Biochemist: How does an antibody grip a helical surface where charged side chains are interspersed with greasy ones? Covering the nonpolar patches risks burying a charge without a partner. The target is a BON domain-containing protein from unclassified Bdellovibrionales.

Target sequence: MKKTYTRLEINQMVRRNLQANCIDLTQVNYSSSLRTIRLYGRLVKNTGKDLVIKEIENIMRVLQAIPGIMDITFDLDNWNISAGSITPKGSKKKDEKKKEENAHKEPNTMPDDLE

Starting Fv: VH: EVQLLESGGGLVQPGGSLRLSCAASGLTSRISDETWVRQAPGKGLEWVSGIFDSSGSTYYADSVKGRFTISRDNSKNTLYLQMNSLRAEDTAVYYCAKLVLGNGANFYWGQGTLVTVSS VL: DIQMTQSPSSLSASVGDRVTITCRSSQGIGFLLAWYQQKPEKAPQSLIYAVSNLYSGVPSRFSGSGSGTDFTLTISNLQPEDFATYYCQQFFNPPFTFGGGTKVEIK

Predicted structure:
């Protein structure tokens, strides 16, 4: 019999996996349903450095392995991610704005009830 | 239900070539990670090669780099491993494994195909 | 390449026992570690991803822990169907290497 995870449990798995990849949780936000994960904001390392494609693949790989997940939706400020393609967005001005806005943020929305 | 079936194994002389296939059936959800893993007789598992579908990136173990080529044909739901310049140490059961997303997403494994490289 | 060292290479245990299998990486891999079970003459099956997360359908007597370089698979209340070989695998950097395996046998 397959274990069914709650939205809270899925969000905890997402957070744990982002931490394992040394992601700055003050700049990225995530939300989940029982079947989907959405990442938005900026995906950067704790050091402030951009990721390389291999590191994004690692994040996708661990999130996709969460049982029940059918898709991961990306709405990131600094990356374009679509079927068969992972490419950076070309604007560095976002880094300066995001530093000021994210100085006091954790992921501040967990919309468990949307799905 | 998702099933993976490897084929293309057999007996080949050193220096020869084989192409392994992994056909997927019952697929209703997105495939993410596609991989080849081998196991020599009486030995443990060895990762050989993989494709990460979202980027199209391919990766190889050092022991096969330059000799093996992983590819896929999405119209046939088939993963391939082209193996050239085969050596005795390539003798193994070759498994394909795929992460299939969706309700009840799991790593699915084929049953394996035997490759024997011998004079 | 990241080397994955499993210990012990084999162990004998009785039904009902608690067994512990360790896996150590040659460098930090964070939580990017999975565990597999393989029964004789069968393909491997996935047990655990990201150190401690059980796949659906895996019995709760299996658990995983660790981080960085030191990882543990624990089987509580060992059952007859648990006699198998267990492998760890890292997903931090290609090549995504496996440990050498741990064979769990009936005492």
């Amino acid at each position: 019999m397959k274990k069914t995870y709650t939205r809270l449990e899925i969000n905890q798995m997402v957070r744990r996996n982002l931490q394992a990849n040394c992601i700055d949780l003050t700049q990225v936000n995530y939300s989940s349903s029982l079947r989907t994960i959405r990442l938005y904001g900026r995906l950067v390392k704790n050091t402030g450095k951009d990721l390389v494609i291999k590191e994004i693949e690692n994040i996708m790989r661990v999130l996709q392995a969460i049982p029940g997940i059918m898709d991961i939706t990306f709405d990131l400020d600094n990356w374009n991610i679509s079927a068969g393609s992972i490419t950076p967005k070309g604007s560095k001005k976002k880094d300066e704005k995001k530093k000021e806005e994210n100085a006091h943020k954790e992921p501040n929305t967990m919309p468990d009830d949307l799905e | 239900e998702v099933q993976l079936l490897e084929s293309g194994g057999g007996l080949v002389q050193p220096g020869g070539s084989l192409r392994l296939s992994c056909a997927a059936s019952g697929l209703t959800s997105r495939i993410s990670d596609e991989t080849w893993v081998r196991q020599a007789p009486g030995k443990g598992l060895e990762w050989v090669s993989g494709i990460f579908d979202s980027s199209g990136s391919t990766y190889y173990a050092d022991s096969v780099k330059g000799r093996f080529t992983i590819s896929r044909d999405n119209s046939k739901n088939t993963l391939y491993l082209q193996m050239n310049s085969l050596r005795a140490e390539d003798t193994a059961v070759y498994y394909c494994a795929k992460l299939v997303l969706g309700n009840g997403a799991n790593f699915y494994w084929g049953q394996g195909t035997l490759v024997t490289v011998s004079s | 390449d990241i080397q994955m060292t499993q210990s012990p290479s084999s162990l004998s245990a009785s039904v009902g026992d608690r067994v512990t299998i360790t896996c150590r990486s040659s460098q930090g891999i964070g939580f990017l570690l999975a565990w597999y079970q393989q029964k004789p003459e069968k393909a491997p099956q996935s047990l655990i991803y990201a150190v401690s997360n059980l796949y659906s359908g895996v019995p709760s007597r299996f658990s995983g822990s660790g981080s960085g370089t030191d990882f543990t698979l624990t089987i509580s209340n060992l059952q007859p169907e648990d006699f198998a070989t267990y492998y760890c695998q890292q997903f931090f950097n290609p090549p995504f290497t496996f440990g050498g395996g741990t064979k769990v046998e009936i005492k």

Structural biologist: Every structure and binding effect here is a plausible guess from computation, not a measurement. Numbering runs sequentially along each chain, with H: marking heavy, L: marking light and no prefix marking the target. Initially, CDR-H2 surrounds Glu57, H:Asp33 pairs with Arg61, and CDR-L3 lies along Lys54, Asn58 and Arg61.

Biochemist: Take tryptophan in place of H:Phe52, threonine in place of H:Ser57, arginine in place of L:Tyr49 and tyrosine in place of L:Leu54.

Structural biologist: That mutant is strongly disfavored by the calculation. In the parent sequence, H:Phe52 rests against Glu57, Met60 and Arg61, H:Ser57 hydrogen-bonds to Glu57, and framework L:Tyr49 touches Pro67. Larger side chains may crowd CDR-H2, but no reliable complex emerges to show this.

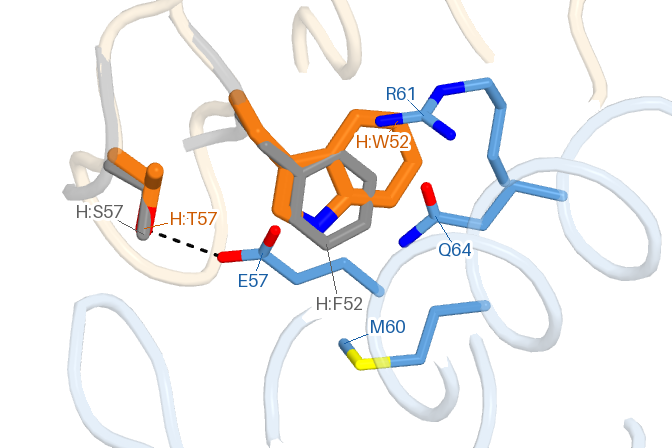
Tryptophan in place of H:Phe52 and threonine in place of H:Ser57 near Glu57, Met60 and Arg61, with old side chains gray, new ones orange and target residues blue. Throughout, dashed lines are the polar contacts of just the one model drawn; some don't hold up in repeat predictions, and the text doesn't count them.

Biochemist: What about lysine in place of H:Ser32, asparagine in place of H:Ser55, phenylalanine in place of H:Ala105 and valine in place of L:Phe91?

Structural biologist: It is expected to be a much weaker binder. The small serines hydrogen-bond to Gln64 and Glu57, respectively, and longer replacements may not fit. The mutant's placement is too uncertain to assign blame.

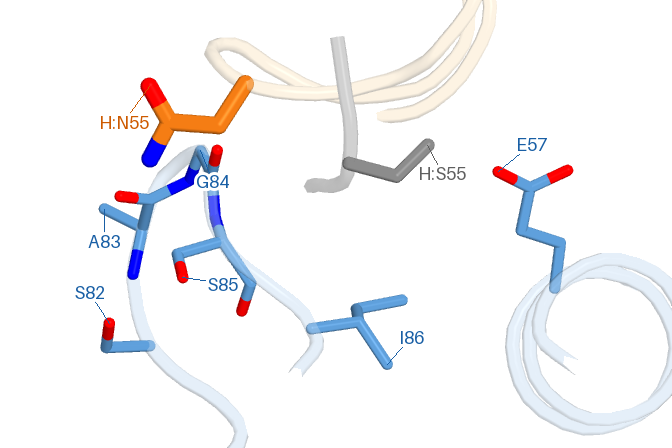
Asparagine in place of H:Ser55, overlaid on the parent's pose near Glu57 and Ile86.

Biochemist: And serine in place of H:Asp33, leucine in place of H:Tyr59, isoleucine in place of H:Leu101 and proline in place of L:Leu54?

Structural biologist: These are predicted to diminish binding sharply, with no dependable docking. Removing CDR-H1's salt bridge to Arg61 and the tyrosine hydroxyl serving Glu57 plausibly leaves both charges poorly satisfied. H:Leu101's contact with Gln64 could also suffer.

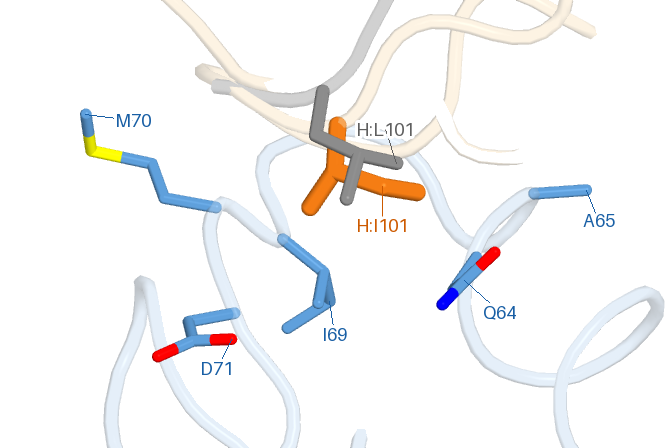
Isoleucine in place of H:Leu101, overlaid on the parent's pose near Gln64 and Ala65.

Biochemist: Consider tyrosine in place of H:Ser54, serine in place of H:Gly56, isoleucine in place of H:Leu99 and tyrosine in place of L:Phe92.

Structural biologist: The combination is expected to enhance affinity and becomes the parent sequence. In CDR-H2, H:Tyr54 keeps a backbone bond to Ser85 while covering nonpolar Met60, and H:Ser56 hydrogen-bonds to Gly84's backbone. L:Tyr92 retains the backbone bond to Asn58, and H:Ile99 makes no persistent contact. The antibody also shifts, so the credit cannot be apportioned.

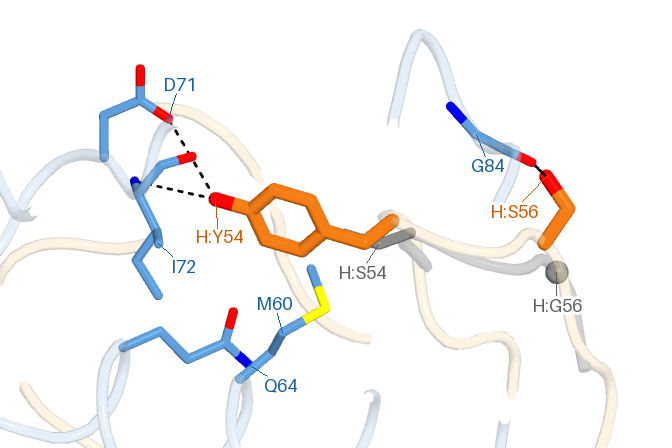
Tyrosine in place of H:Ser54 and serine in place of H:Gly56, with Met60 and Gly84.

Biochemist: What does alanine in place of L:Phe31 do?

Structural biologist: It is predicted to be deleterious. This CDR-L1 ring covers Val62, Ala65 and Ile66, a hydrophobic patch that a methyl group apparently cannot reach. The light chain's contacts with Pro67 disappear too.

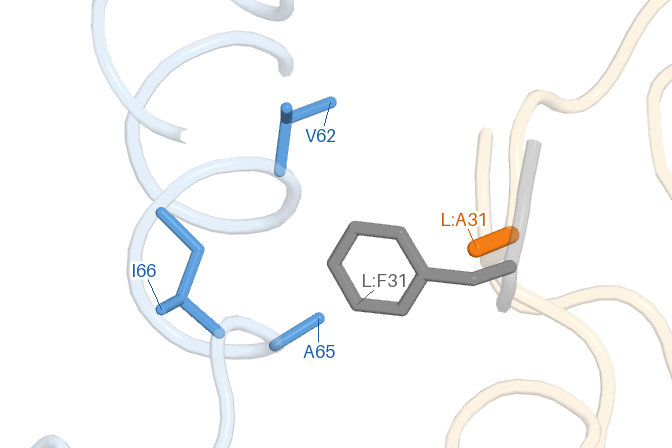
Alanine in place of L:Phe31, beside Val62, Ala65 and Ile66.

Biochemist: How about glycine in place of H:Asp33, proline in place of H:Tyr54, isoleucine in place of H:Asn103 and methionine in place of L:Tyr49?

Structural biologist: The calculation heavily disfavors this mutant and finds no trustworthy arrangement. Glycine cannot form the Arg61 salt bridge, and proline lacks both the aromatic ring that covers Met60 and a backbone NH. Either could matter, though neither is isolated.

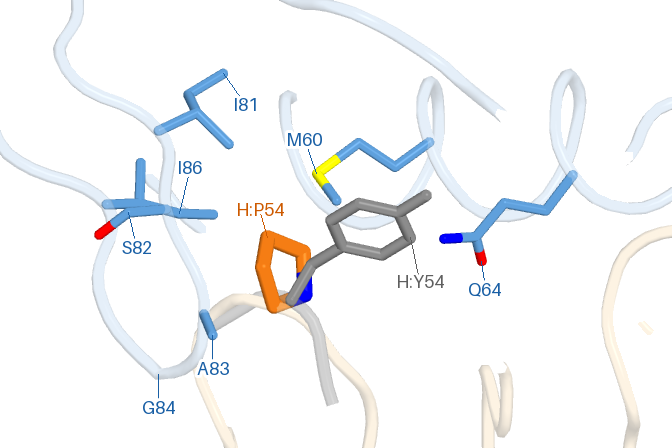
Proline in place of H:Tyr54, near Met60, Ser82 and Gly84.

Biochemist: Take leucine in place of L:Phe91 and methionine in place of L:Pro94.

Structural biologist: This CDR-L3 pair is predicted to boost binding and is carried forward. Previously, the phenylalanine grazed Arg61 and the proline leaned against it. Now the backbone of L:Leu91 hydrogen-bonds to Arg61, and that of L:Met94 to Lys54. Losing proline's constraint may let the loop fit better, although CDR-H2 gives up bonds to Gly84 and Ser85.

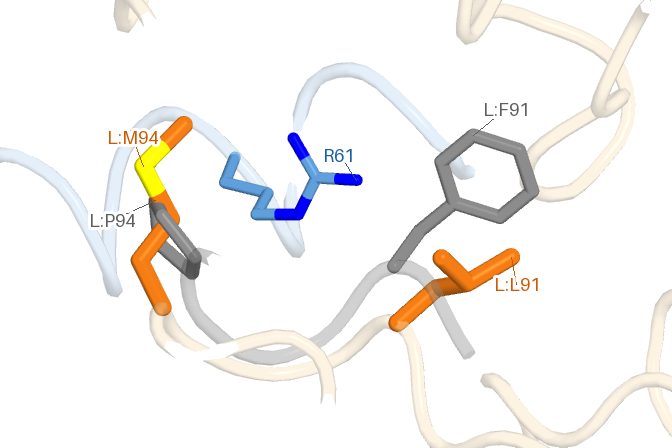
Leucine in place of L:Phe91 and methionine in place of L:Pro94, with Arg61.

Biochemist: And serine in place of neighboring L:Asn93?

Structural biologist: It is expected to be a stronger binder and becomes the parent sequence. The asparagine merely touches Asn58, whereas the shorter serine hydrogen-bonds to it, presumably through better geometry. L:Tyr92 meanwhile trades its backbone bond with Asn58 for a hydrogen bond to Asn21.

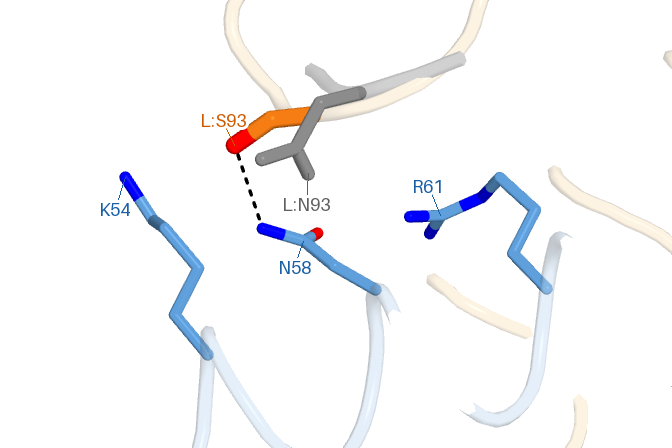
Serine in place of L:Asn93, near Lys54, Asn58 and Arg61.

Biochemist: What about lysine in place of L:Asn53 and phenylalanine in place of L:Tyr92?

Structural biologist: They are predicted to be neutral, so the parent sequence stays. The CDR-L2 lysine still touches Met1 but loses the hydrogen bond to its backbone. The phenylalanine drops the Asn21 hydrogen bond while remaining against Asn58 and Val62, suggesting that the ring matters more than the hydroxyl.

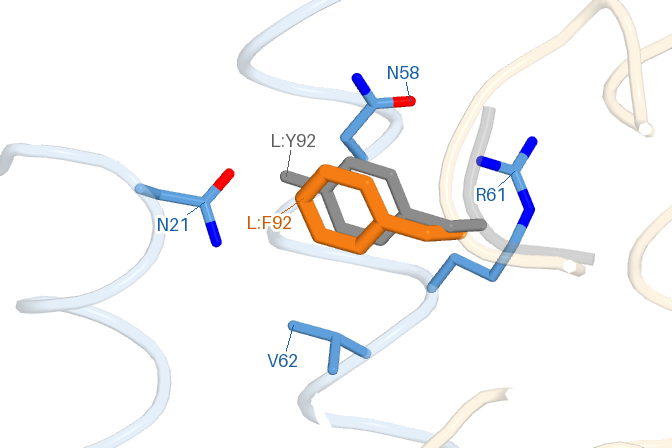
Phenylalanine in place of L:Tyr92, with Asn21, Asn58, Arg61 and Val62.

Biochemist: Consider phenylalanine in place of H:Tyr59 and methionine in place of L:Phe31.

Structural biologist: Together they are expected to reduce affinity greatly. H:Phe59 still meets Lys54 but cannot hydrogen-bond to Glu57. L:Met31 keeps only Ile66, releasing Met1, Val62 and Ala65, and the antibody moves. As with alanine, that patch seems to miss the broad ring, though the lost hydroxyl may contribute.

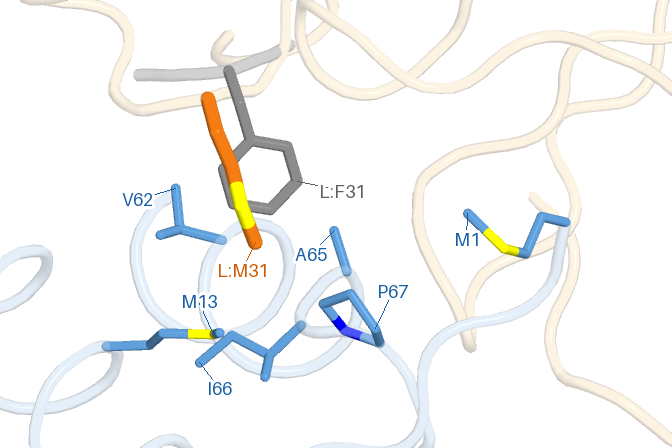
Methionine in place of L:Phe31, near Met1, Val62, Ala65 and Ile66.

Biochemist: How does leucine in place of H:Gly102 fare, with serine in place of L:Leu32?

Structural biologist: The mutant is disfavored by the calculation. The CDR-H3 glycine bonds backbone to backbone with Gln64 and Gly68, while leucine instead touches Met70 in a shifted complex. In CDR-L1, serine abandons Arg61 and only brushes Val62. New hydrogen bonds from H:Asn103 apparently fail to compensate.

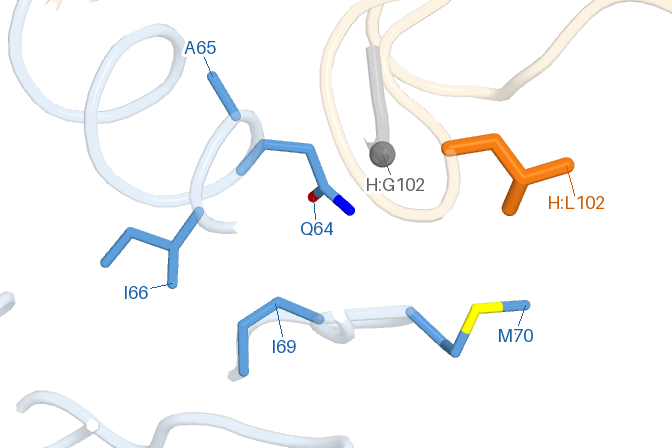
Leucine in place of H:Gly102, near Gln64, Ile69 and Met70.

Biochemist: And lysine in place of H:Phe52?

Structural biologist: That is predicted to be severely deleterious. Lysine still lies against Glu57, but loses Met60 and brings a positive charge close to Arg61. Repulsion is the likely cause, despite the nearby carboxylate.

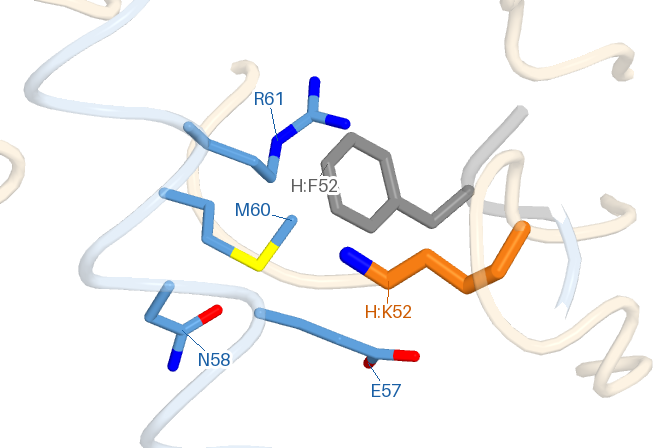
Lysine in place of H:Phe52, with Glu57, Met60 and Arg61.

Biochemist: Take histidine in place of H:Gly102 and proline in place of H:Gly104.

Structural biologist: This is expected to be a weaker binder. Histidine hydrogen-bonds to Ile69's backbone, but the glycines' backbone bonds to Gln64, Gly68 and Ala65 vanish. CDR-H3 probably needs their small size and flexibility to approach the end of the helix.

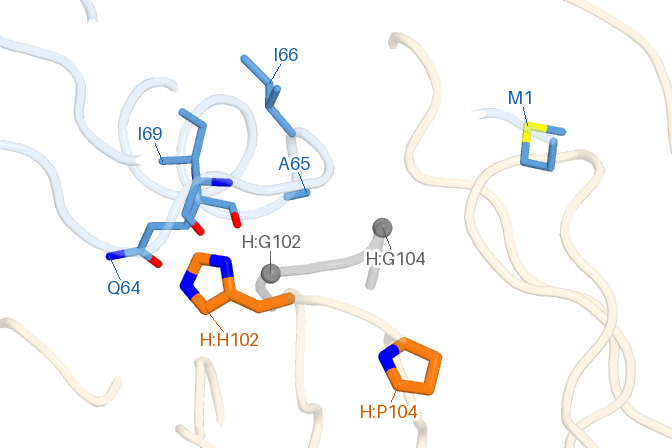
Histidine in place of H:Gly102 and proline in place of H:Gly104, near Gln64, Ala65 and Ile69.

Biochemist: What about valine in place of H:Phe52 and aspartate in place of H:Asn103?

Structural biologist: The pair is predicted to be beneficial and is kept. Valine retains Glu57 and, like lysine, loses Met60, but adds no charge. H:Asn103 only skimmed Ala65 and Pro67, whereas aspartate forms a salt bridge with Lys3, which L:Tyr49 now hydrogen-bonds as well. That pairing may explain the gain, though neither substitution appears alone.

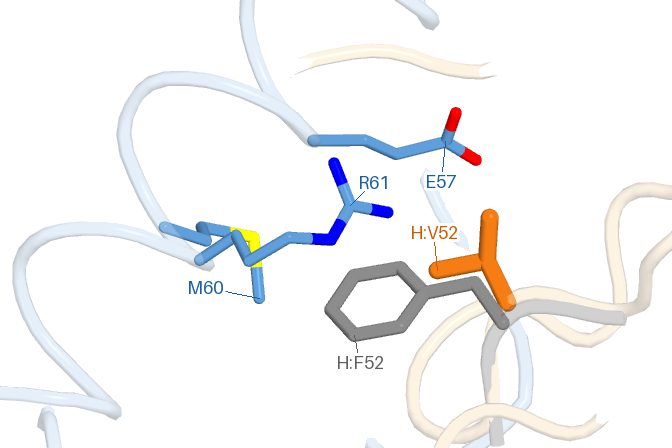
Valine in place of H:Phe52, with Glu57, Met60 and Arg61.

Biochemist: Which sequence comes out best overall?

Structural biologist: That last mutant, which is expected to be a far stronger binder than the starting Fv and has a confidently predicted interface.

Final Fv: VH: EVQLLESGGGLVQPGGSLRLSCAASGLTSRISDETWVRQAPGKGLEWVSGIVDYSSSTYYADSVKGRFTISRDNSKNTLYLQMNSLRAEDTAVYYCAKIVLGDGANFYWGQGTLVTVSS VL: DIQMTQSPSSLSASVGDRVTITCRSSQGIGFLLAWYQQKPEKAPQSLIYAVSNLYSGVPSRFSGSGSGTDFTLTISNLQPEDFATYYCQQLYSMPFTFGGGTKVEIK

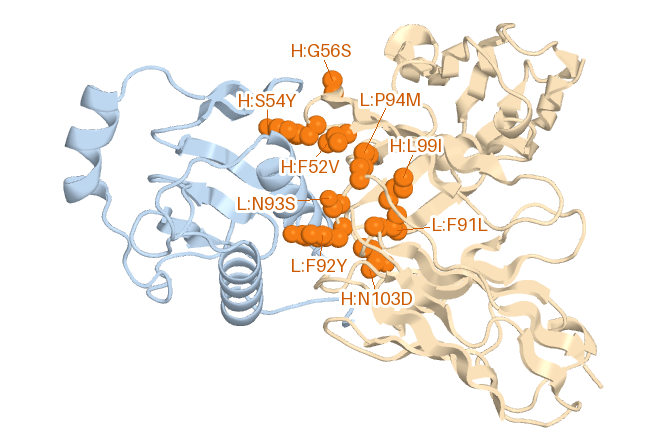
The final complex, with the target pale blue, the antibody pale orange and side chains differing from the start as orange spheres.

Biochemist: So what does this target want?

Structural biologist: The predictions favor partners for its charges: aspartates at H:33 and H:103 for Arg61 and Lys3, and hydroxyls at H:55, H:57 and H:59 for Glu57. They favor aromatic rings at L:31 over Val62, Ala65 and Ile66, at H:54 over Met60, and at L:92 beside Asn58 and Val62. Leucines at H:101 and L:32 add nonpolar contact around Arg61, serine at L:93 suits Asn58, and the CDR-L3 backbone engages Lys54 and Arg61.

They disfavor a positive charge at H:52, where uncharged valine or phenylalanine fits, and trimming L:Phe31. With less certainty, since those substitutions come in groups, they also disfavor removing H:Asp33 or the H:Tyr59 hydroxyl, and replacing the glycines at H:102 and H:104.